Nanobody design against a DUF1330 domain

The site on this DUF1330 domain-containing protein from Pseudomonadota mixes exposed aromatic rings with acidic and basic side chains across helices, strands and loops. A binder has to cover the greasy patches without stranding the charges between them.

Target: MSAYVVFLRERTLDAGELDTYAKEAPAAREGHDLTPLAFYDDFEVLEGPTIEGGVILRFPDMQAARAWYHSPAYQAARAHRFKGAEYRVVLLDGIDAPPAA

Starting nanobody: QVQLVESGGGSVQAGGSLRLSCAASGSKIDDYLMAWFRQAPGKGREGVAVILFGLTKYDAVKGRFTISQDNAKNTLYLQMNSLKPEDTAMYYCAAGLLGGPGLRYSEPESYNYWGQGTQVTVSS

The two are predicted to dock like this:
């Protein structure tokens, strides 16, 4: 079944660190089968605390999502995201079959 | 990282059409937030049209302009139809790295790389 990584940026802390993250994150996606489904811009908070924006990434399964998240390239980029902003990031097991390759 | 060079600007009468091109080098534009902005004299830069992951998003001109992207040529386009004198401006190609501080695609702060611009002049 497809898997989903959901990012919610709750508060920006350091714009320079986010710039570095944005420069490094694209290379970390190479070689991984992920599909962006939502990627910042417009949003509306329907309930709960304010956010600054969100992302939804789809993967073929939970193992593929973990392989990307724990990859050395993404972990290096993530260090800058941790300094740059407060996020809530979750991995969700989907109920849908992944699209054909 | 990416260098952007616009072309295709010029003078045209109202009602006419132009196609702007933005040739990119240094990186593939496939992974960038890509947009056209414009700036009329004495005004700020205004978002015109946005494309992300090959999916068109645009805002300013209600279907008169169409953004498109050819990843094989690493080139961004703006097809401008039914041009009006108020479309007169310097037009800029822009590329943004996602996940930076700026999160709103109509805002110039979301874009890291800019071309030099190409002038579009629409006469009555």
């Amino acid at each position: 079944m497809s898997a989903y990584v959901v990012f919610l940026r709750e508060r920006t802390l350091d714009a320079g660190e986010l710039d570095t993250y944005a420069k490094e994150a694209p290379a970390a996606r190479e070689g991984h089968d992920l599909t962006p489904l939502a990627f910042y811009d417009d949003f509306e908070v329907l309930e709960g605390p304010t956010i600054e924006g969100g992302v939804i990434l789809r993967f073929p399964d939970m193992q593929a999502a973990r392989a990307w998240y724990h990859s050395p390239a993404y972990q290096a980029a993530r260090a800058h995201r941790f300094k740059g902003a407060e996020y809530r990031v979750v991995l969700l097991d989907g109920i849908d079959a992944p699209p054909a390759a | 990282q990416v260098q952007l060079v616009e072309s295709g600007g010029g003078s045209v009468q109202a009602g006419g059409s132009l196609r702007l091109s933005c040739a990119a080098s240094g990186s593939k534009i496939d992974d960038y937030l890509m947009a056209w902005f414009r700036q009329a004299p004495g005004k700020g830069r205004e978002g015109v049209a946005v494309i992300l992951f090959g999916l068109t998003k645009y805002d300013a001109v209600k279907g008169r302009f169409t953004i498109s992207q050819d990843n094989a040529k690493n080139t961004l386009y703006l097809q401008m139809n039914s041009l009006k004198p108020e479309d007169t401006a310097m037009y800029y190609c822009a590329a943004g790295l996602l996940g930076g501080p700026g999160l709103r695609y109509s805002e110039p702060e979301s874009y890291n790389y800019w071309g030099q611009g190409t002038q579009v002049t629409v006469s009555s």

Nothing here is measured in the lab: structures and binding outcomes are all predictions. Numbering runs sequentially along each chain, with no antibody scheme. Each mutant is made from, and compared with, the incumbent, the best design so far.

The first mutant combines L98F and L103I in CDR3. L98 rests on target F39, while L103 lies against target Y40 and hydrogen-bonds, backbone to backbone, with target D41. Predicted affinity decreases sharply. No reliable pose emerges, so neither change can be singled out.

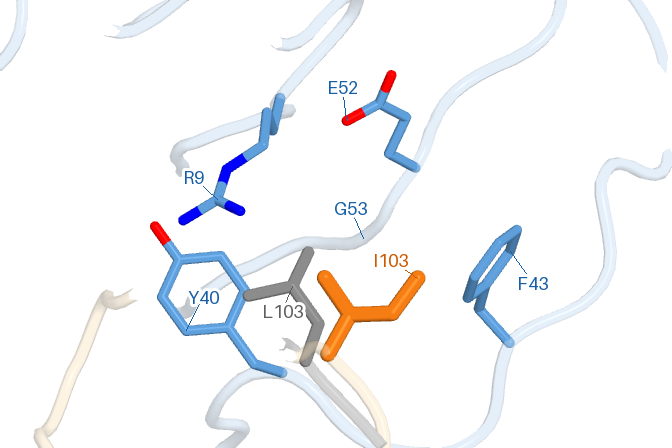
L103I near target R9, Y40 and E52, with the old side chain gray, the new one orange and the target blue. Each close-up shows one of several predicted models, with close polar atoms joined by dashes; the text goes by what most predictions agree on, which may be fewer bonds.

L98Y and Y105R alter the leucine on target F39 and a CDR3 tyrosine that hydrogen-bonds to target F39 and D41. The result is a large predicted loss. Placement becomes uncertain, perhaps because arginine cannot replace the ring's packing on D41.

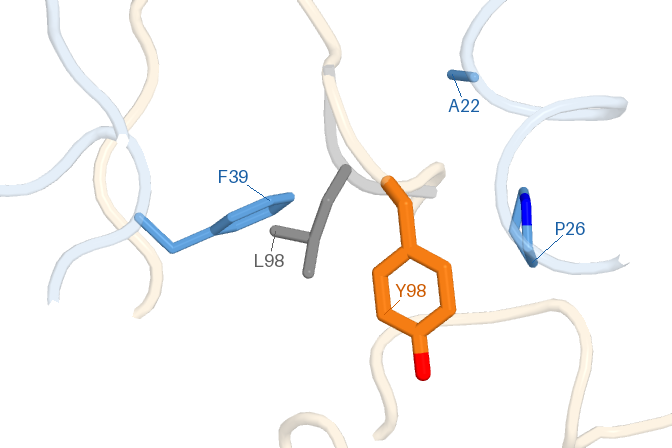
L98Y near target A22, P26 and F39.

G100W replaces a CDR3 glycine whose backbone hydrogen-bonds to target R9, and L103W replaces the leucine on target Y40. Predicted affinity falls steeply. The complex is poorly defined, and two indoles may simply be too bulky.

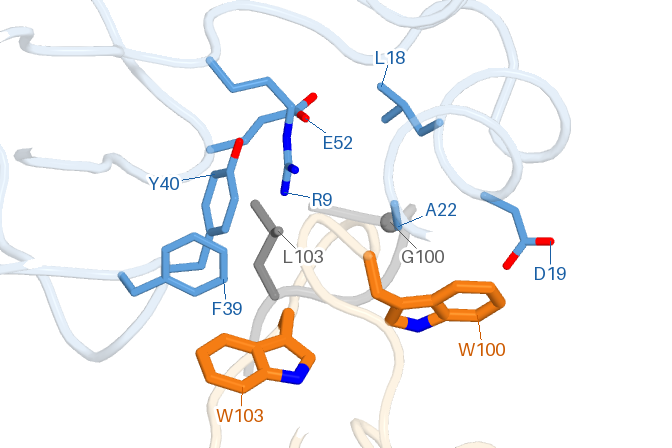
G100W and L103W near target R9, L18 and Y40.

G99V and G100E add side chains to both glycines that bond to target R9. A large predicted loss follows, with no dependable pose. Glycine allows backbone angles that other residues resist, which this turn may need.

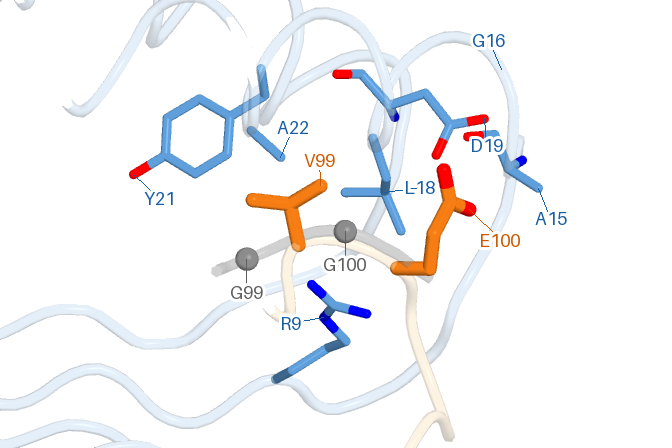
G99V and G100E, overlaid on the earlier pose, near target R9, L18 and D19.

K57S shortens a CDR2 lysine that only grazes target D41. Predicted affinity decreases greatly, and the model cannot settle on a pose. So faint a contact hardly explains this, though positive charge near the target's acidic loop may matter.

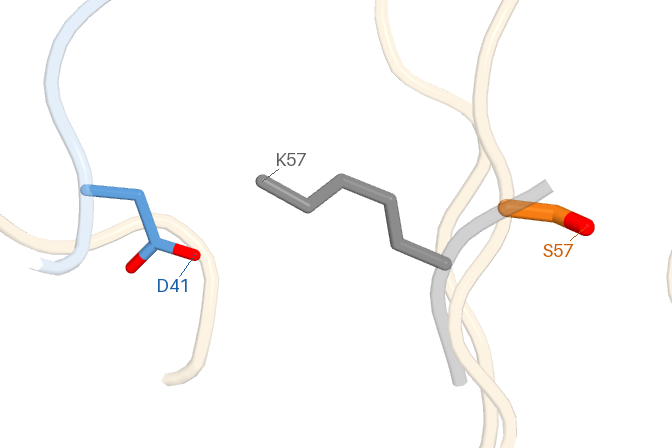
K57S, overlaid on the earlier pose, near target D41.

F53E changes the CDR2 ring on target P36 and F39, and R104H changes the CDR3 arginine salt-bridged to target D42. The pair brings a heavy predicted loss. No trustworthy pose remains, plausibly because a carboxylate suits the nonpolar patch poorly and histidine is mostly uncharged.

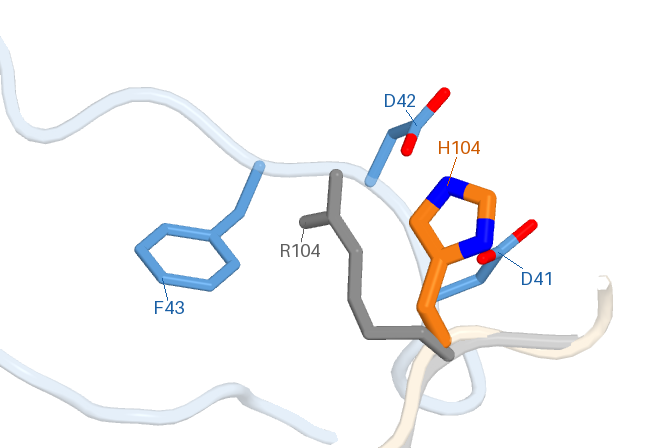
R104H, overlaid on the earlier pose, near target D41 and D42.

P101F replaces a CDR3 proline lying against target A15 and L18. Predicted affinity increases, and this mutant becomes the incumbent. F101 packs on target T12 and A15, its backbone hydrogen-bonds to target R9 and D19, and binder N112 also bonds to D19. Unlike proline, phenylalanine has a backbone NH to donate, so the benefit probably comes from backbone as well as ring.

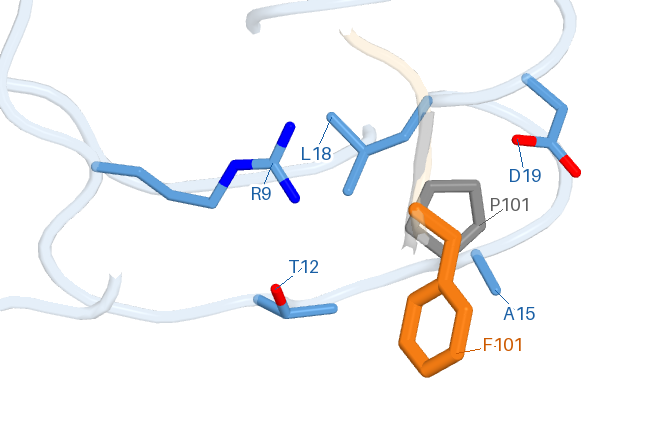
P101F near target R9, T12, A15 and D19.

With F101 in place, L97N changes a CDR3 leucine against target D19 and K23, while R104Y changes the partner of target D42. The predicted loss is large. There is no reliable pose to inspect, but tyrosine cannot keep the salt bridge.

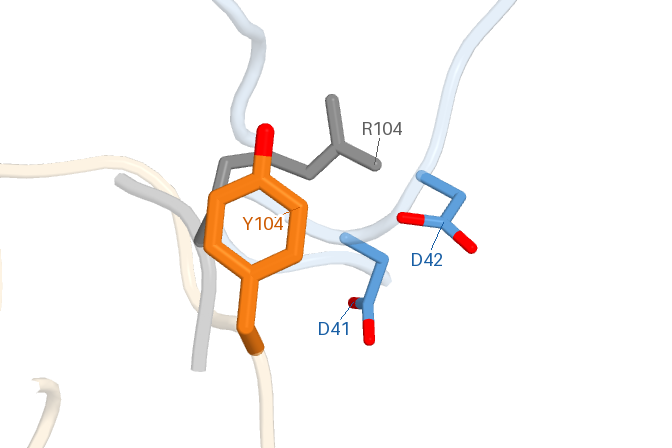
R104Y near target D41 and D42.

L98T and L103Q replace the leucine on target F39 and the one now touching target R9, Y40 and E52. Predicted affinity drops far below the incumbent's. The pose is uncertain, possibly because polar side chains cover the target's rings poorly.

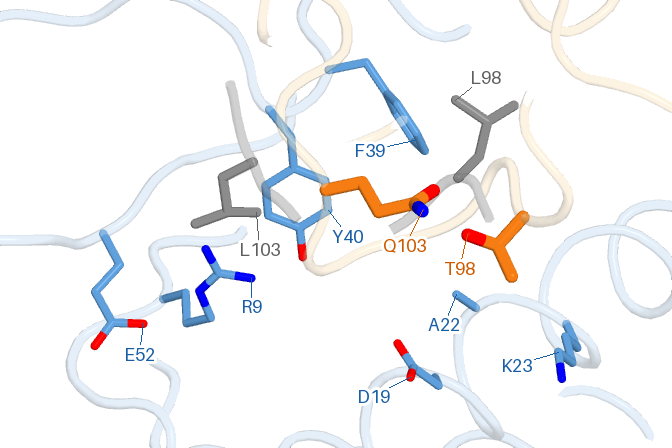
L98T and L103Q near target R9, F39 and Y40.

L98F returns alongside G99D, changing the contact with target F39 and a glycine bonded to target R9. This gives a large predicted loss and no convincing pose. Aspartate might complement arginine, but could also strain the turn.

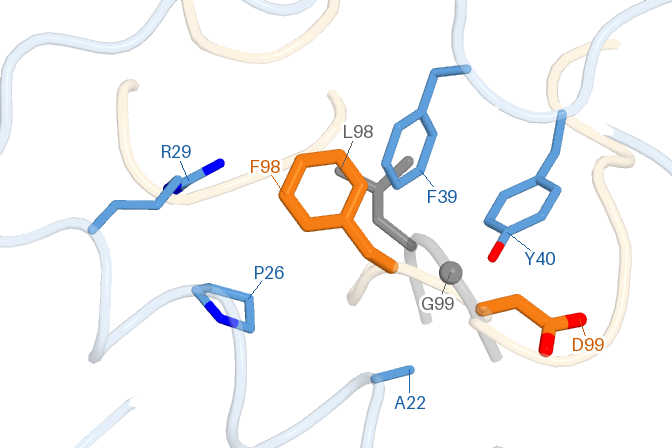
L98F and G99D near target P26, F39 and Y40.

L103Q is next paired with N112Y, altering the leucine on target R9, Y40 and E52 and the asparagine bonded to target D19. Predicted affinity decreases steeply. Y112 still bonds to D19 and packs on it, but Q103 keeps only E52, losing even the backbone bond to target D41. Binder G102 bonds to R9 as F101 lets go, suggesting a CDR3 rearrangement whose new contacts do not compensate.

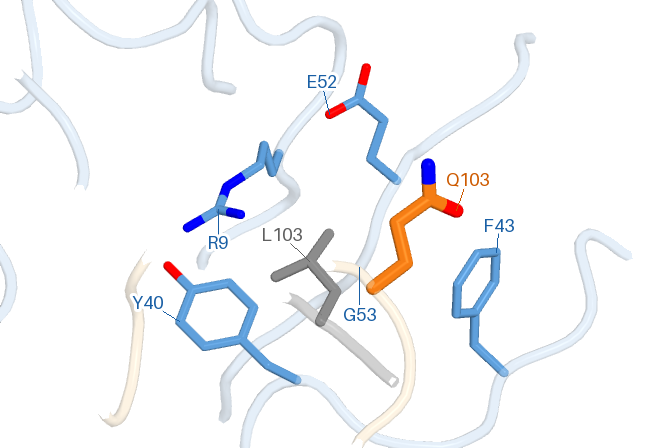
L103Q near target R9, Y40 and E52.

F53E and G100F change the ring on target P36 and F39 and a glycine bonded to target R9. A large predicted loss results. With no settled pose, either buried charge or a crowded turn could be responsible.

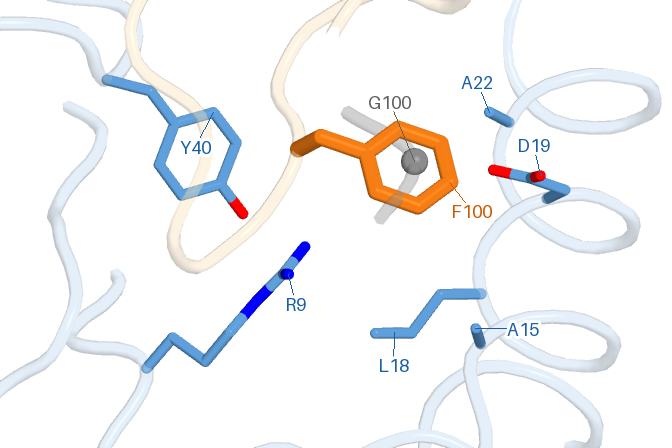
G100F, overlaid on the earlier pose, near target R9, L18 and D19.

L97Y accompanies G100F, putting rings in place of the leucine on target D19 and K23 and that same glycine. Predicted affinity is much lower. Y97 keeps K23, while F100 trades its R9 bond for packing on target L18. Binder F101 loses target R9, T12 and A15, so the added bulk seems to displace it.

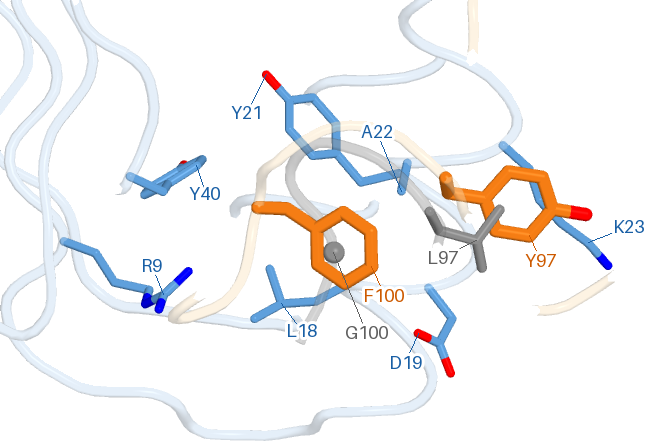
L97Y and G100F near target R9, L18 and K23.

L98Q and Y113V replace the leucine on target F39 and a CDR3 tyrosine that brushes target K23. The mutant shows a large predicted loss. Q98 leaves F39 and only skims target A22 and P26, and V113 makes no lasting contact. CDR2 gains some packing, but binder F101 and N112 lose their bonds to target R9 and D19 respectively, suggesting that CDR3 shifts.

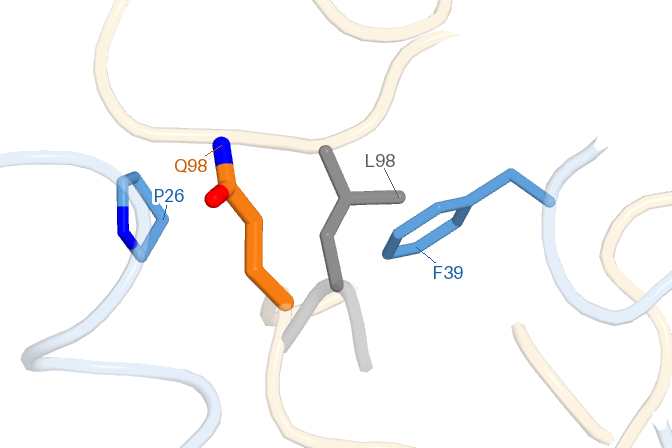
L98Q near target P26 and F39.

F53Y and L98Y change two residues resting on target F39, the first also touching target P36. Predicted affinity decreases greatly, and placement is again unreliable. The patch may not accommodate hydroxyls or extra bulk.

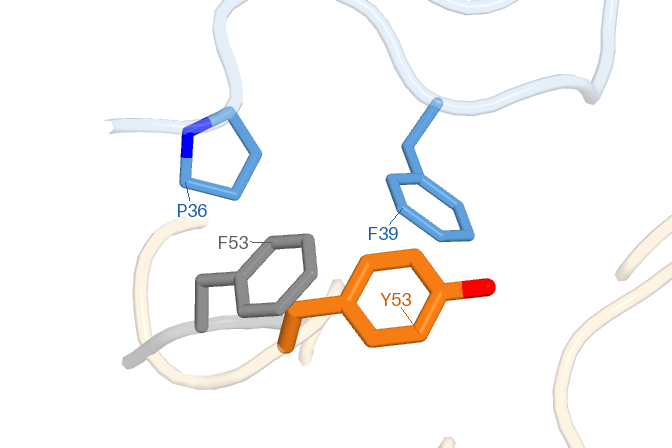
F53Y, overlaid on the earlier pose, near target P36 and F39.

L55R in CDR2 and G102R in CDR3 change residues with no steady hold on the target. The outcome is a predicted gain, and both join the incumbent. Neither arginine makes a lasting contact, while binder L103 loses target E52 and binder N112 loses target D19. Contacts do not explain the gain, although long-range attraction to the target's acidic groups might contribute.

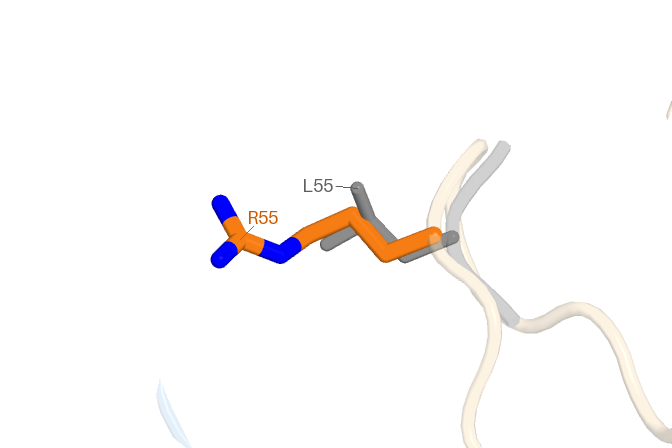
L55R, with no target residue close enough to draw.

L33A in CDR1 and T56P in CDR2 also alter residues without stable target contacts. Predicted affinity increases, and both are kept. The new side chains stay off the target, but binder K28 gains a salt bridge to target E30, while binder K57 loses packing on target D41, with which it has a salt bridge in this model. The changes may reposition the loops, though neither can be credited alone.

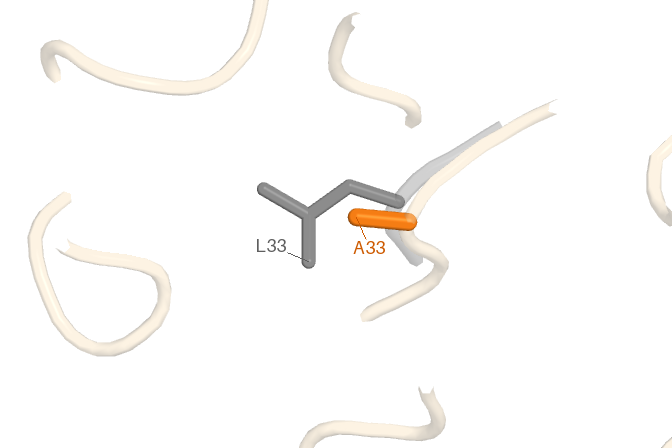
L33A, with no target residue close enough to draw.

This mutant is the best overall, carrying L33A, L55R, T56P, P101F and G102R. It shows a large predicted gain over the start and a confidently modelled interface.

Final nanobody: QVQLVESGGGSVQAGGSLRLSCAASGSKIDDYAMAWFRQAPGKGREGVAVILFGRPKYDAVKGRFTISQDNAKNTLYLQMNSLKPEDTAMYYCAAGLLGGFRLRYSEPESYNYWGQGTQVTVSS

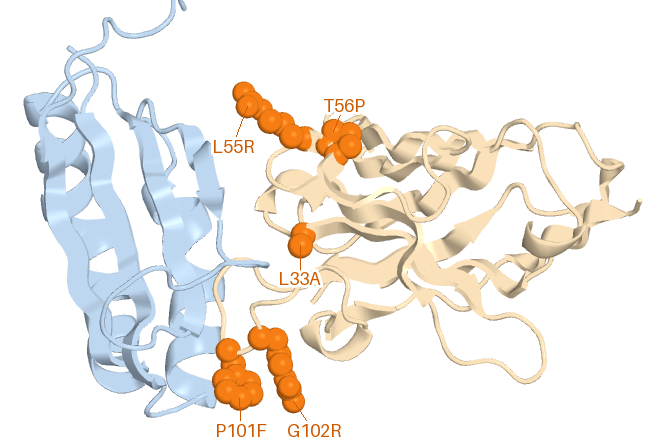
The final complex, with the target pale blue, the binder pale orange and side chains that differ from the start as orange spheres.

The predictions favor a CDR3 that presents its backbone to target R9, D19 and D41, with glycines at binder positions 99 and 100 and phenylalanine at 101 to cover target T12 and A15. They favor nonpolar side chains around it: binder F53 and L98 on target F39, L103 on target Y40, and L97 along target D19 and K23. At the target's acidic loop they favor binder K57 and the ring of Y105 beside D41, and R104 beside D42, while binder K28 pairs with target E30.

The changes to avoid are side chains on binder G99 and G100, polar or bulkier replacements for the contacting leucines and F53, and loss of positive charge at 57 or 104. Only P101F and K57S are tested alone, so the other preferences are inferred from paired changes.